# Side-chain choices for a nanobody against a bacterial deaminase

The surface covered by this nanobody consisted of two helices and an adjoining loop on 2-iminobutanoate/2-iminopropanoate deaminase from Micrococcales. The helices mixed charged side chains with small nonpolar ones, while the loop was largely hydrophobic.

Target sequence: MTQQPSFGTYSSARVASGIVFTSGKVGLTDDGVRPEAFADEVRAAIADLERTLVEHGASLASLVQVQCILSDMANFDEFNAVYTECIPAPVPPRFTHGGALVQNFRFEIVGIAEVESA

Starting nanobody: EVQLVESGGGVVQPGGSLRLSCAASGFSFSDGGTSWYRQAAGIERELIASIGGDGTAYYVDSVKGRFTISRDNSENTMYLQMNSLRAEDTGLYYCARRGPVTTGKRYWGQGTLVTVSS

The two are predicted to dock like this:
Amino acid sequence: MTQQPSFGTYSSARVASGIVFTSGKVGLTDDGVRPEAFADEVRAAIADLERTLVEHGASLASLVQVQCILSDMANFDEFNAVYTECIPAPVPPRFTHGGALVQNFRFEIVGIAEVESA
Amino acid sequence: EVQLVESGGGVVQPGGSLRLSCAASGFSFSDGGTSWYRQAAGIERELIASIGGDGTAYYVDSVKGRFTISRDNSENTMYLQMNSLRAEDTGLYYCARRGPVTTGKRYWGQGTLVTVSS
Repeated sequence: MTQQPSFGTYSSARVASGIVFTSGKVGLTDDGVRPEAFADEVRAAIADLERTLVEHGASLASLVQVQCILSDMANFDEFNAVYTECIPAPVPPRFTHGGALVQNFRFEIVGIAEVESA
Repeated sequence: EVQLVESGGGVVQPGGSLRLSCAASGFSFSDGGTSWYRQAAGIERELIASIGGDGTAYYVDSVKGRFTISRDNSENTMYLQMNSLRAEDTGLYYCARRGPVTTGKRYWGQGTLVTVSS
């Protein structure tokens, strides 16, 4: 039996005036495991952001703002290498800072994206 | 269709240099990020450097200061200049590009072997 994350205290995303606002996304595999490698944790978090945006009619390409949080700023260069691989042009404005994250996560990402026209 | 072909691998002494090439077709480097990965025997591929659509490059700590990623958009070719090579740099080197958002698929070249030995 598979356990699913709880959203009892917050939504995964909300759409207002054609803009998608996501909750913070952390890096878990499809099996709910935090990847051992930091780069894979960043990829998994960005993949979750992408999945959430697509569910609401947006995409990584329609991001208008991104906030990135690292638990250890020593990882900044590796984070940037992964981020650069994953985030398409045109790149959105980005806000990056350090901060403690729950459950020993090393990376969290929040996105604001425009719903794409049909 | 997207194709990536690596070349320039070889045998080199520690402290030596090599320049790898990644010839690409089916996309423009200016449309998004492209990356170099390496794979030592018995280990999963690891990201080492990325270059964004705007030409800005990012490196992981283990190669920073020794490796330089660049590209020539008129030749549709990405490069990895590797200096001050060490035995631990030995491995198969790949260039990679993210595929369509909905699949999460990544495009890979065939790899080019770099051996650093005395």

Every structure and outcome described here was predicted by computer, and none was measured. Residues are numbered sequentially along each chain, so the nanobody's numbers do not follow an antibody scheme.

The starting model used all three of the nanobody's binding loops (CDR1, CDR2 and CDR3) and part of its framework. CDR1 reached the target's loop at Ala89, CDR2 lay against the helix carrying Ala81 and Thr84, and CDR3 extended to the other helix, around Arg43 and Glu50. Each variant was made from, and compared with, the best design up to that point, called the baseline.

## 1. Proline at position 53

Proline in place of Gly53, in CDR2, was predicted to strengthen binding. The glycine had made no lasting contact with the target, whereas the proline ring rested against Ala89 and Val91 in the target's loop.

A compact nonpolar ring is a natural partner for those side chains. Proline also restricts a backbone that glycine leaves flexible, so both packing and stiffening may have contributed. Pro53 became part of the baseline.

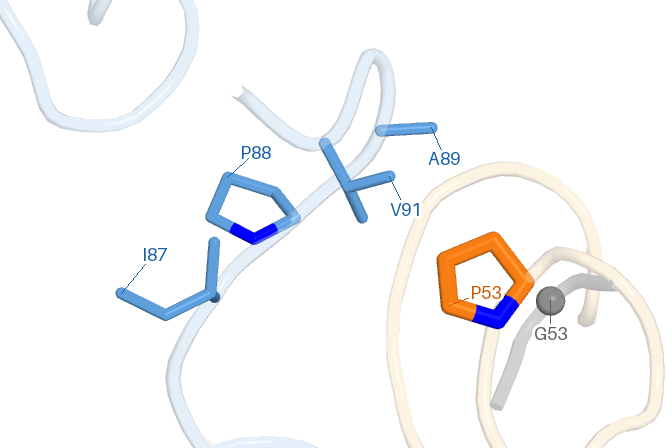
Proline (orange) in place of Gly53 (gray), with the target's Ile87, Pro88, Ala89 and Val91 in blue. Each close-up shows one of several predicted models, with close polar atoms joined by dashes; the text follows the consensus of the predictions, so the two can differ.

## 2. Positions 31, 98 and 101

This variant combined leucine in place of Asp31 in CDR1 with tyrosine in place of Arg98 and isoleucine in place of Val101 in CDR3. Predicted binding was sharply reduced, and the nanobody could no longer be placed reliably on the target.

In the baseline, Asp31 had formed a backbone hydrogen bond with the target's Ala89. Arg98 had made a salt bridge to the target's Glu50 and leaned on its Cys86, while Val101 had touched the target's Ala47 and Glu50. Losing the salt bridge was a plausible cost, but no single substitution could be blamed. None was kept.

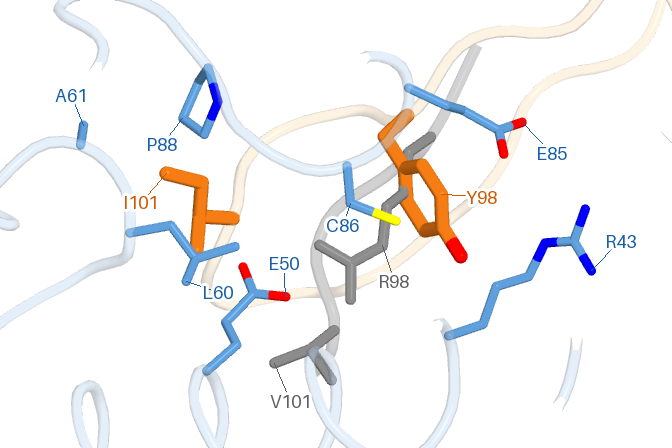
Tyrosine in place of Arg98 and isoleucine in place of Val101, overlaid on the baseline pose near the target's Arg43, Glu50, Glu85 and Cys86.

## 3. Positions 31, 35 and 106

With phenylalanine in place of Asp31, histidine in place of Ser35 and tyrosine in place of Arg106, the nanobody was expected to be a much weaker binder. Its modelled position was too uncertain to reveal new contacts.

Two of the replaced residues had converged on the target's Glu85: Ser35 in CDR1 lay against it, and Arg106 in CDR3 formed a salt bridge with it. Bulky rings may have crowded that glutamate, although the change at position 31 could also have mattered. The baseline stayed as it was.

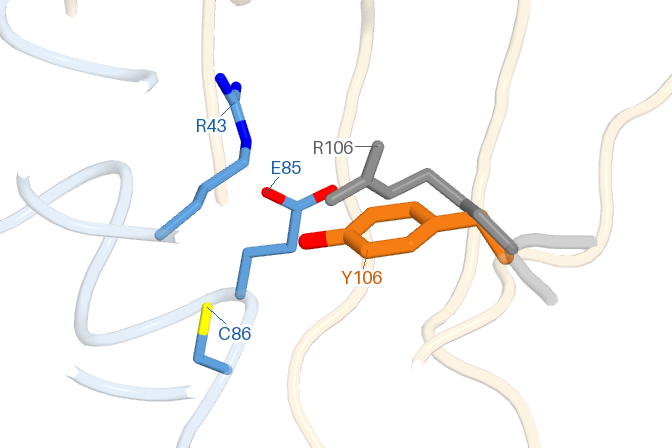
Tyrosine in place of Arg106, overlaid on the baseline pose beside the target's Arg43, Glu85 and Cys86.

## 4. Glutamate at position 31

Glutamate in place of Asp31 left predicted binding essentially unchanged. Both residues made the same hydrogen bond from their own backbone to that of the target's Ala89.

The substitution lengthened the side chain by one carbon and preserved its negative charge. Since the contact ran through the main chain, the extra reach apparently had little to offer. Asp31 was retained.

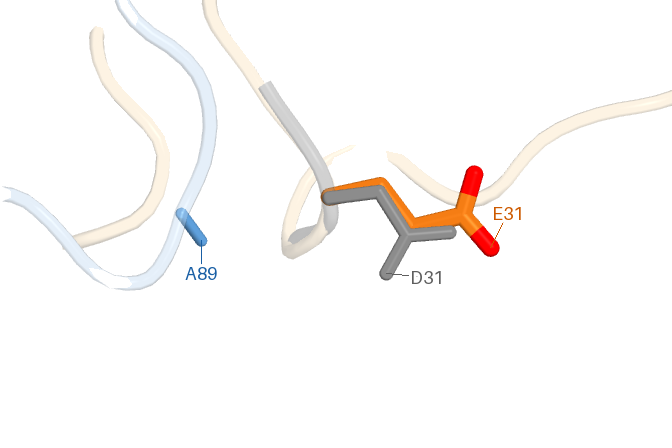
Glutamate in place of Asp31, next to the target's Ala89.

## 5. Positions 32, 58 and 106

Tyrosine in place of Gly32, phenylalanine in place of Tyr58 and methionine in place of Arg106 together had a positive predicted effect. In CDR1, Gly32 had only grazed the target's loop, but Tyr32 settled against its Pro88, a common pairing of aromatic ring and proline. In CDR2, Phe58 covered the target's Asn80, Ala81 and Thr84 just as the tyrosine had.

Met106 gave up the salt bridge to the target's Glu85 but also removed a positive charge from beside its Arg43. The binder's Arg98 took over the pairing with Glu85, coming close to Arg43 itself. Some packing by the binder's Ser35 and Tyr37 was lost, as was a close approach of like charges between binder Glu44 and target Asp40.

The gain could not be assigned to any one substitution, and all three entered the baseline.

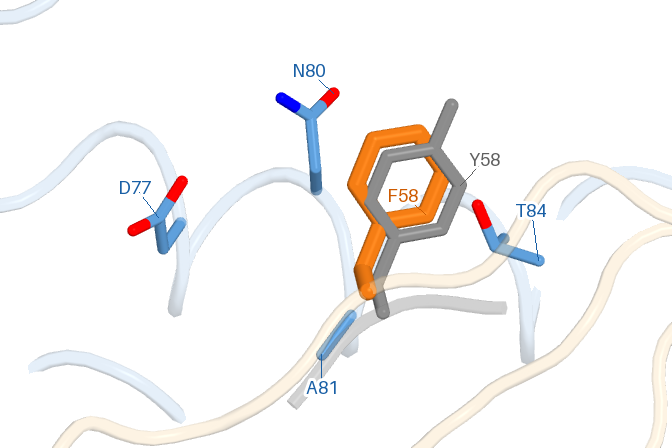
Phenylalanine in place of Tyr58, with the target's Asp77, Asn80, Ala81 and Thr84.

## 6. Positions 32, 53 and 102

Valine in place of Tyr32, tyrosine in place of Pro53 and lysine in place of Thr102 were jointly predicted to weaken binding greatly. No dependable arrangement of the complex emerged.

Tyr32 and Pro53 had sat against the target's Pro88 and Ala89, respectively. Thr102, in CDR3, had lain along the target's Ala47, Glu50 and Arg51. The variant may have spoiled the fit to the loop while bringing a positive charge near Arg51, but these possibilities could not be separated. It was set aside.

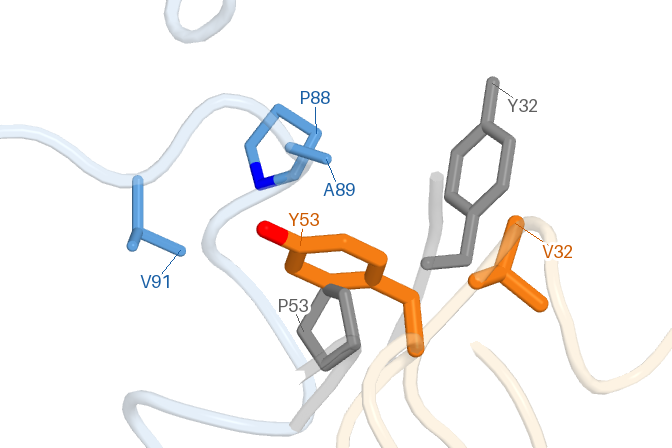
Tyrosine in place of Pro53 and valine in place of Tyr32, near the target's Pro88, Ala89 and Val91.

## 7. Valine at position 53

For valine in place of Pro53, the predicted effect was negative. Valine touched the target's Ala89 as proline did in this baseline, so the contacts alone did not explain the difference.

Both side chains are small and nonpolar, but only proline ties back into the main chain. Its advantage over both glycine and valine suggested that the ring's shape or rigidity mattered. Pro53 stayed.

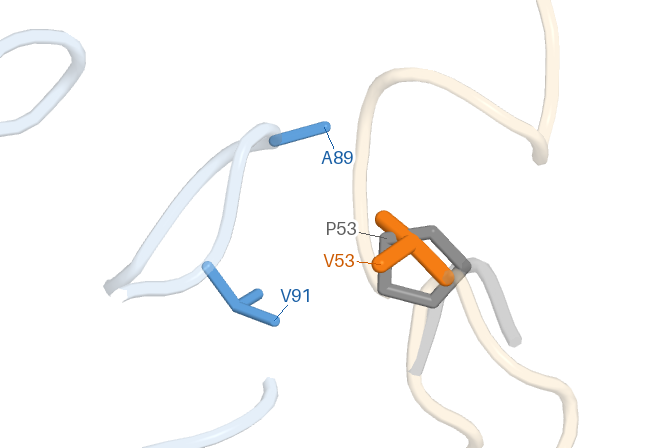
Valine in place of Pro53, beside the target's Ala89 and Val91.

## 8. Positions 31, 33 and 59

A variant carrying phenylalanine in place of Asp31, lysine in place of Gly33 and lysine in place of Tyr59 was expected to be a far weaker binder. The prediction gave it no trustworthy position on the target.

Gly33, in CDR1, had skimmed the target's Thr84 and Glu85, and Tyr59, in CDR2, had brushed its Asp77. Lysines near acidic residues might look attractive, but a glycine close to a helix may leave no room for a long side chain. That explanation remained tentative with three simultaneous changes, and none was carried forward.

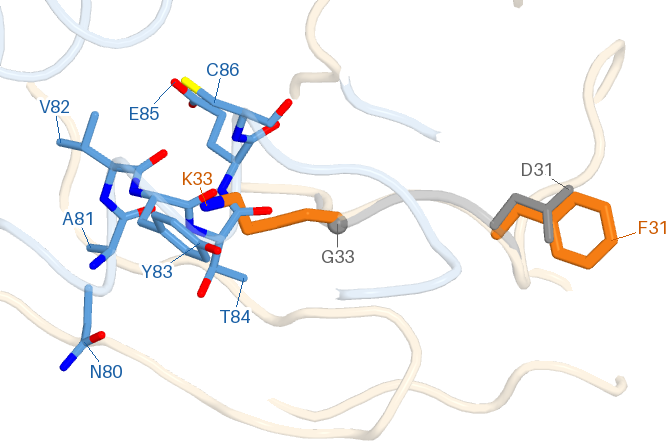
Phenylalanine in place of Asp31 and lysine in place of Gly33, overlaid on the baseline pose with target residues Asn80 through Cys86.

## 9. Tyrosine at position 102

With tyrosine in place of Thr102, predicted binding was improved. Like the threonine, this CDR3 tyrosine lay against the target's Ala47, Glu50 and Arg51 and made a backbone hydrogen bond to that glutamate.

The partners were the same, so the reason had to be inferred. A broad ring can cover more of a helix than threonine can, including the nonpolar stems of glutamate and arginine side chains. Tyr102 joined the baseline.

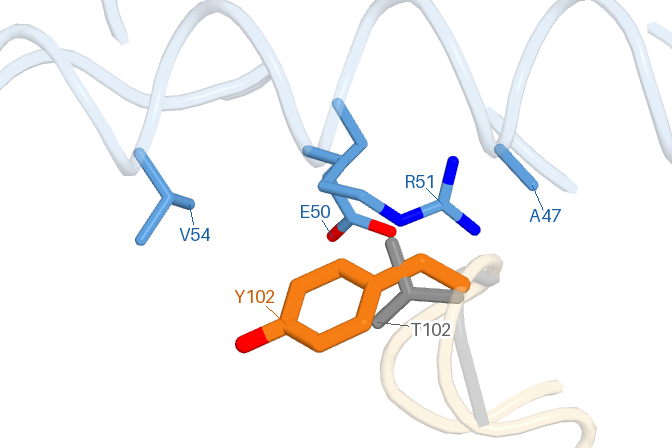
Tyrosine in place of Thr102, with the target's Ala47, Glu50, Arg51 and Val54.

## 10. Glycine at position 50

Glycine in place of the binder's Ser50 had a strongly negative predicted effect. This CDR2 serine had nestled against the target's Ala81 and Thr84 and formed a hydrogen bond with the backbone of Ala81. Glycine maintained no contact there.

Elsewhere, the binder's Pro53 gained a contact with the target's Pro88, while Arg98 lost its packing against the target's Arg43. The likeliest cause of the drop was the loss of a small, well-placed hydroxyl group and the snug fit around it. Ser50 was kept.

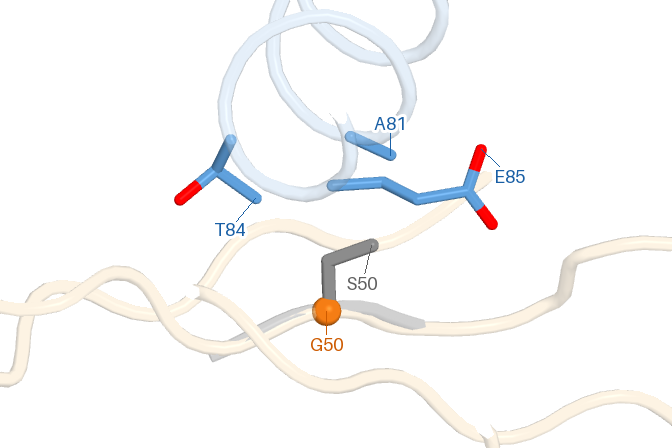
Glycine in place of the binder's Ser50, near the target's Ala81, Thr84 and Glu85.

## 11. Tryptophan at position 59

Tryptophan in place of Tyr59 was predicted to weaken binding. Either ring made only glancing contact with the target's Asp77, so the larger one added no useful packing.

Meanwhile the binder's Pro53 lost the contact it had in this baseline with the target's Val91. The extra bulk may have shifted CDR2, though the local contacts offered no direct explanation. The baseline kept Tyr59.

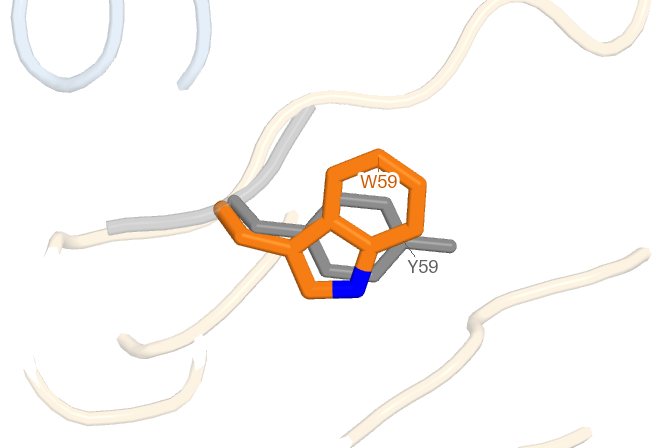
Tryptophan in place of Tyr59, with no target residue near enough to be shown.

## 12. Leucine at position 58

Leucine in place of Phe58 greatly reduced predicted binding. It still reached the target's Asn80, Ala81 and Thr84, so a change of partners did not account for the result.

Tyrosine and phenylalanine had both served in baselines at this position. A flat aromatic face probably covered this stretch of helix in a way that branched leucine could not, despite being hydrophobic too. Phe58 remained.

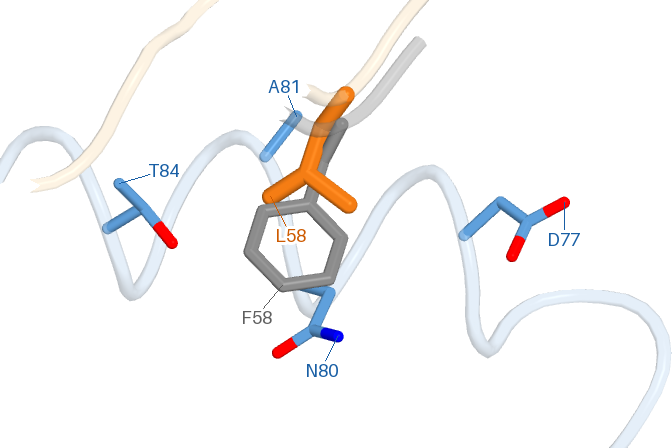
Leucine in place of Phe58, with the target's Asp77, Asn80, Ala81 and Thr84.

## 13. Asparagine at position 31

The nanobody with asparagine in place of Asp31 was expected to be a weaker binder. The backbone hydrogen bond to the target's Ala89 survived, but the binder's Pro53 no longer touched the target's Val91.

Asparagine is close to aspartate in size and lacks its charge. Since glutamate had been tolerated in an earlier baseline, the result hinted at a preference for an acidic residue, although no salt bridge was seen to explain one. The substitution was not adopted.

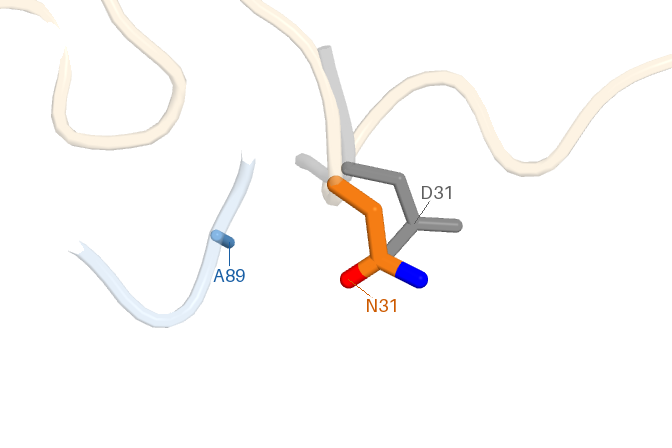
Asparagine in place of Asp31, beside the target's Ala89.

## 14. Arginine at position 31

The predicted effect of arginine in place of Asp31 was negative. Arginine preserved the main-chain hydrogen bond and added another to the backbone of the target's Ala89, while packing between binder Pro53 and target Val91 again disappeared.

An extra hydrogen bond need not pay for itself when a long, flexible side chain must be held still to make it. The outcome also fitted a preference for negative charge here, and Asp31 stayed.

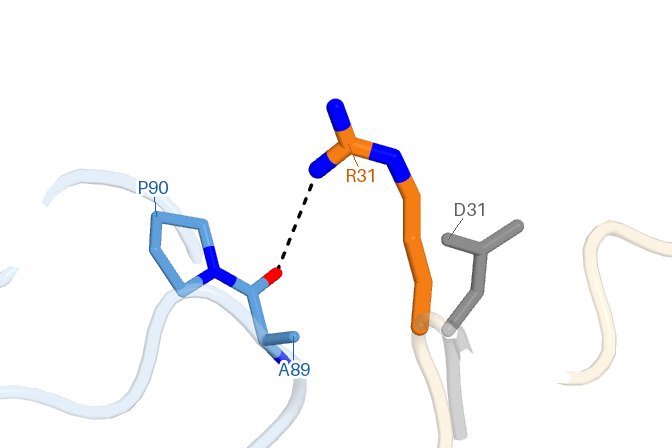
Arginine in place of Asp31, with the target's Ala89 and Pro90.

## 15. Histidine at position 52

Histidine in place of Gly52, in CDR2, was predicted to weaken binding substantially. Glycine had scarcely met the target's Thr84, whereas histidine pressed against both that residue and the target's Val91. At the same time, the binder's Tyr32 lost its contact with the target's Pro88.

The new ring may have acted as a wedge, making contacts of its own while disturbing the surrounding fit. Gly52 was retained.

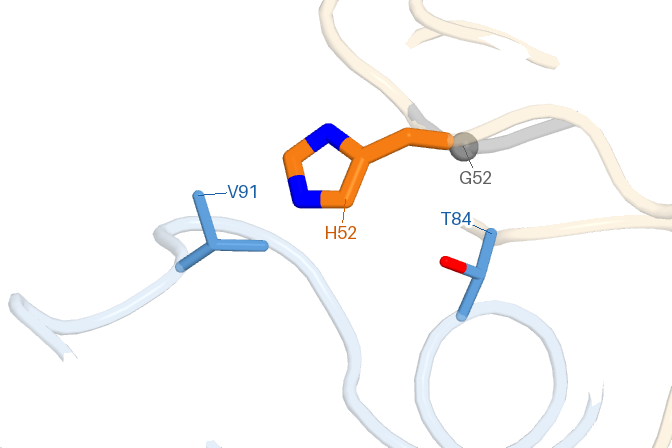
Histidine in place of Gly52, near the target's Thr84 and Val91.

## 16. Positions 31, 35 and 53

With arginine in place of Asp31, alanine in place of Ser35 and alanine in place of Pro53, predicted binding was severely reduced. The complex could not be modelled with confidence.

In the baseline, Ser35 had formed a hydrogen bond with the target's Glu85, and Pro53 had rested on the target's Ala89 and Val91. The alanines removed the hydroxyl and the ring. Arg31 had already been unfavorable alone, so they probably added to its cost, in unknown shares. The baseline was left intact.

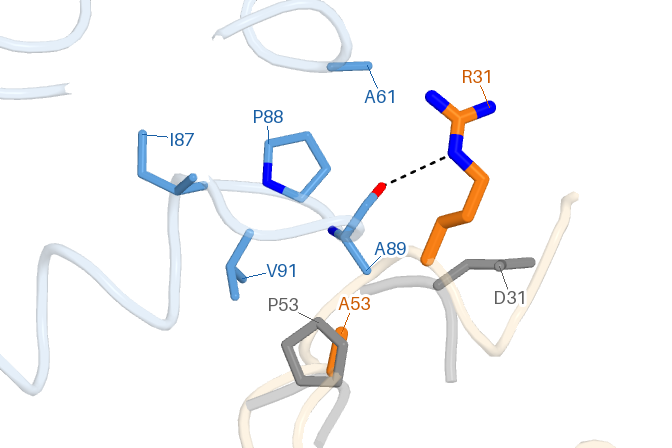
Arginine in place of Asp31 and alanine in place of Pro53, near the target's Ile87, Pro88, Ala89 and Val91.

## What this target wants from a binder

The best design of the series was variant 9, which differed from the start by Tyr32, Pro53, Phe58, Tyr102 and Met106. It was expected to be a much stronger binder than the starting nanobody, and its interface was modelled with confidence.

Final nanobody: EVQLVESGGGVVQPGGSLRLSCAASGFSFSDYGTSWYRQAAGIERELIASIGPDGTAFYVDSVKGRFTISRDNSENTMYLQMNSLRAEDTGLYYCARRGPVYTGKMYWGQGTLVTVSS

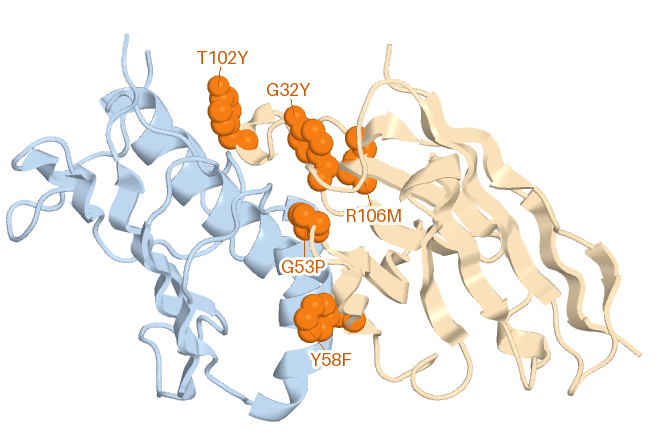
The whole final complex, with the target in pale blue, the nanobody in pale orange and the side chains that differ from the start as orange spheres.

Against the target's helix around Ala81 and Thr84, the predictions favored a close fit from CDR2: a hydrogen-bonding serine at binder position 50, glycine at 52 and an aromatic ring at 58. A single substitution at each brought a large predicted loss.

At the target's loop from Pro88 to Val91, they favored proline at binder position 53 and an acidic residue at 31, whose backbone made the contact. The binder's Tyr32 also lay there, although its contribution was never isolated. On the target's other helix, around Glu50 and Arg51, tyrosine was preferred to threonine at binder position 102, with the binder's nonpolar Val101 alongside.

Polar contacts completed the final model. The binder's Ser35, Tyr37 and Arg98 surrounded the target's Glu85 with hydrogen bonds and a salt bridge, and framework Lys64 paired with the target's Asp77, though none of these was tested alone.

The predictions argued against added bulk at binder positions 52 and 59, against removing the hydroxyl at 50 or the rings at 53 and 58, and against neutralizing or reversing the charge at 31. Overall, they appeared to favor side chains shaped to this surface over those that simply touched more of it.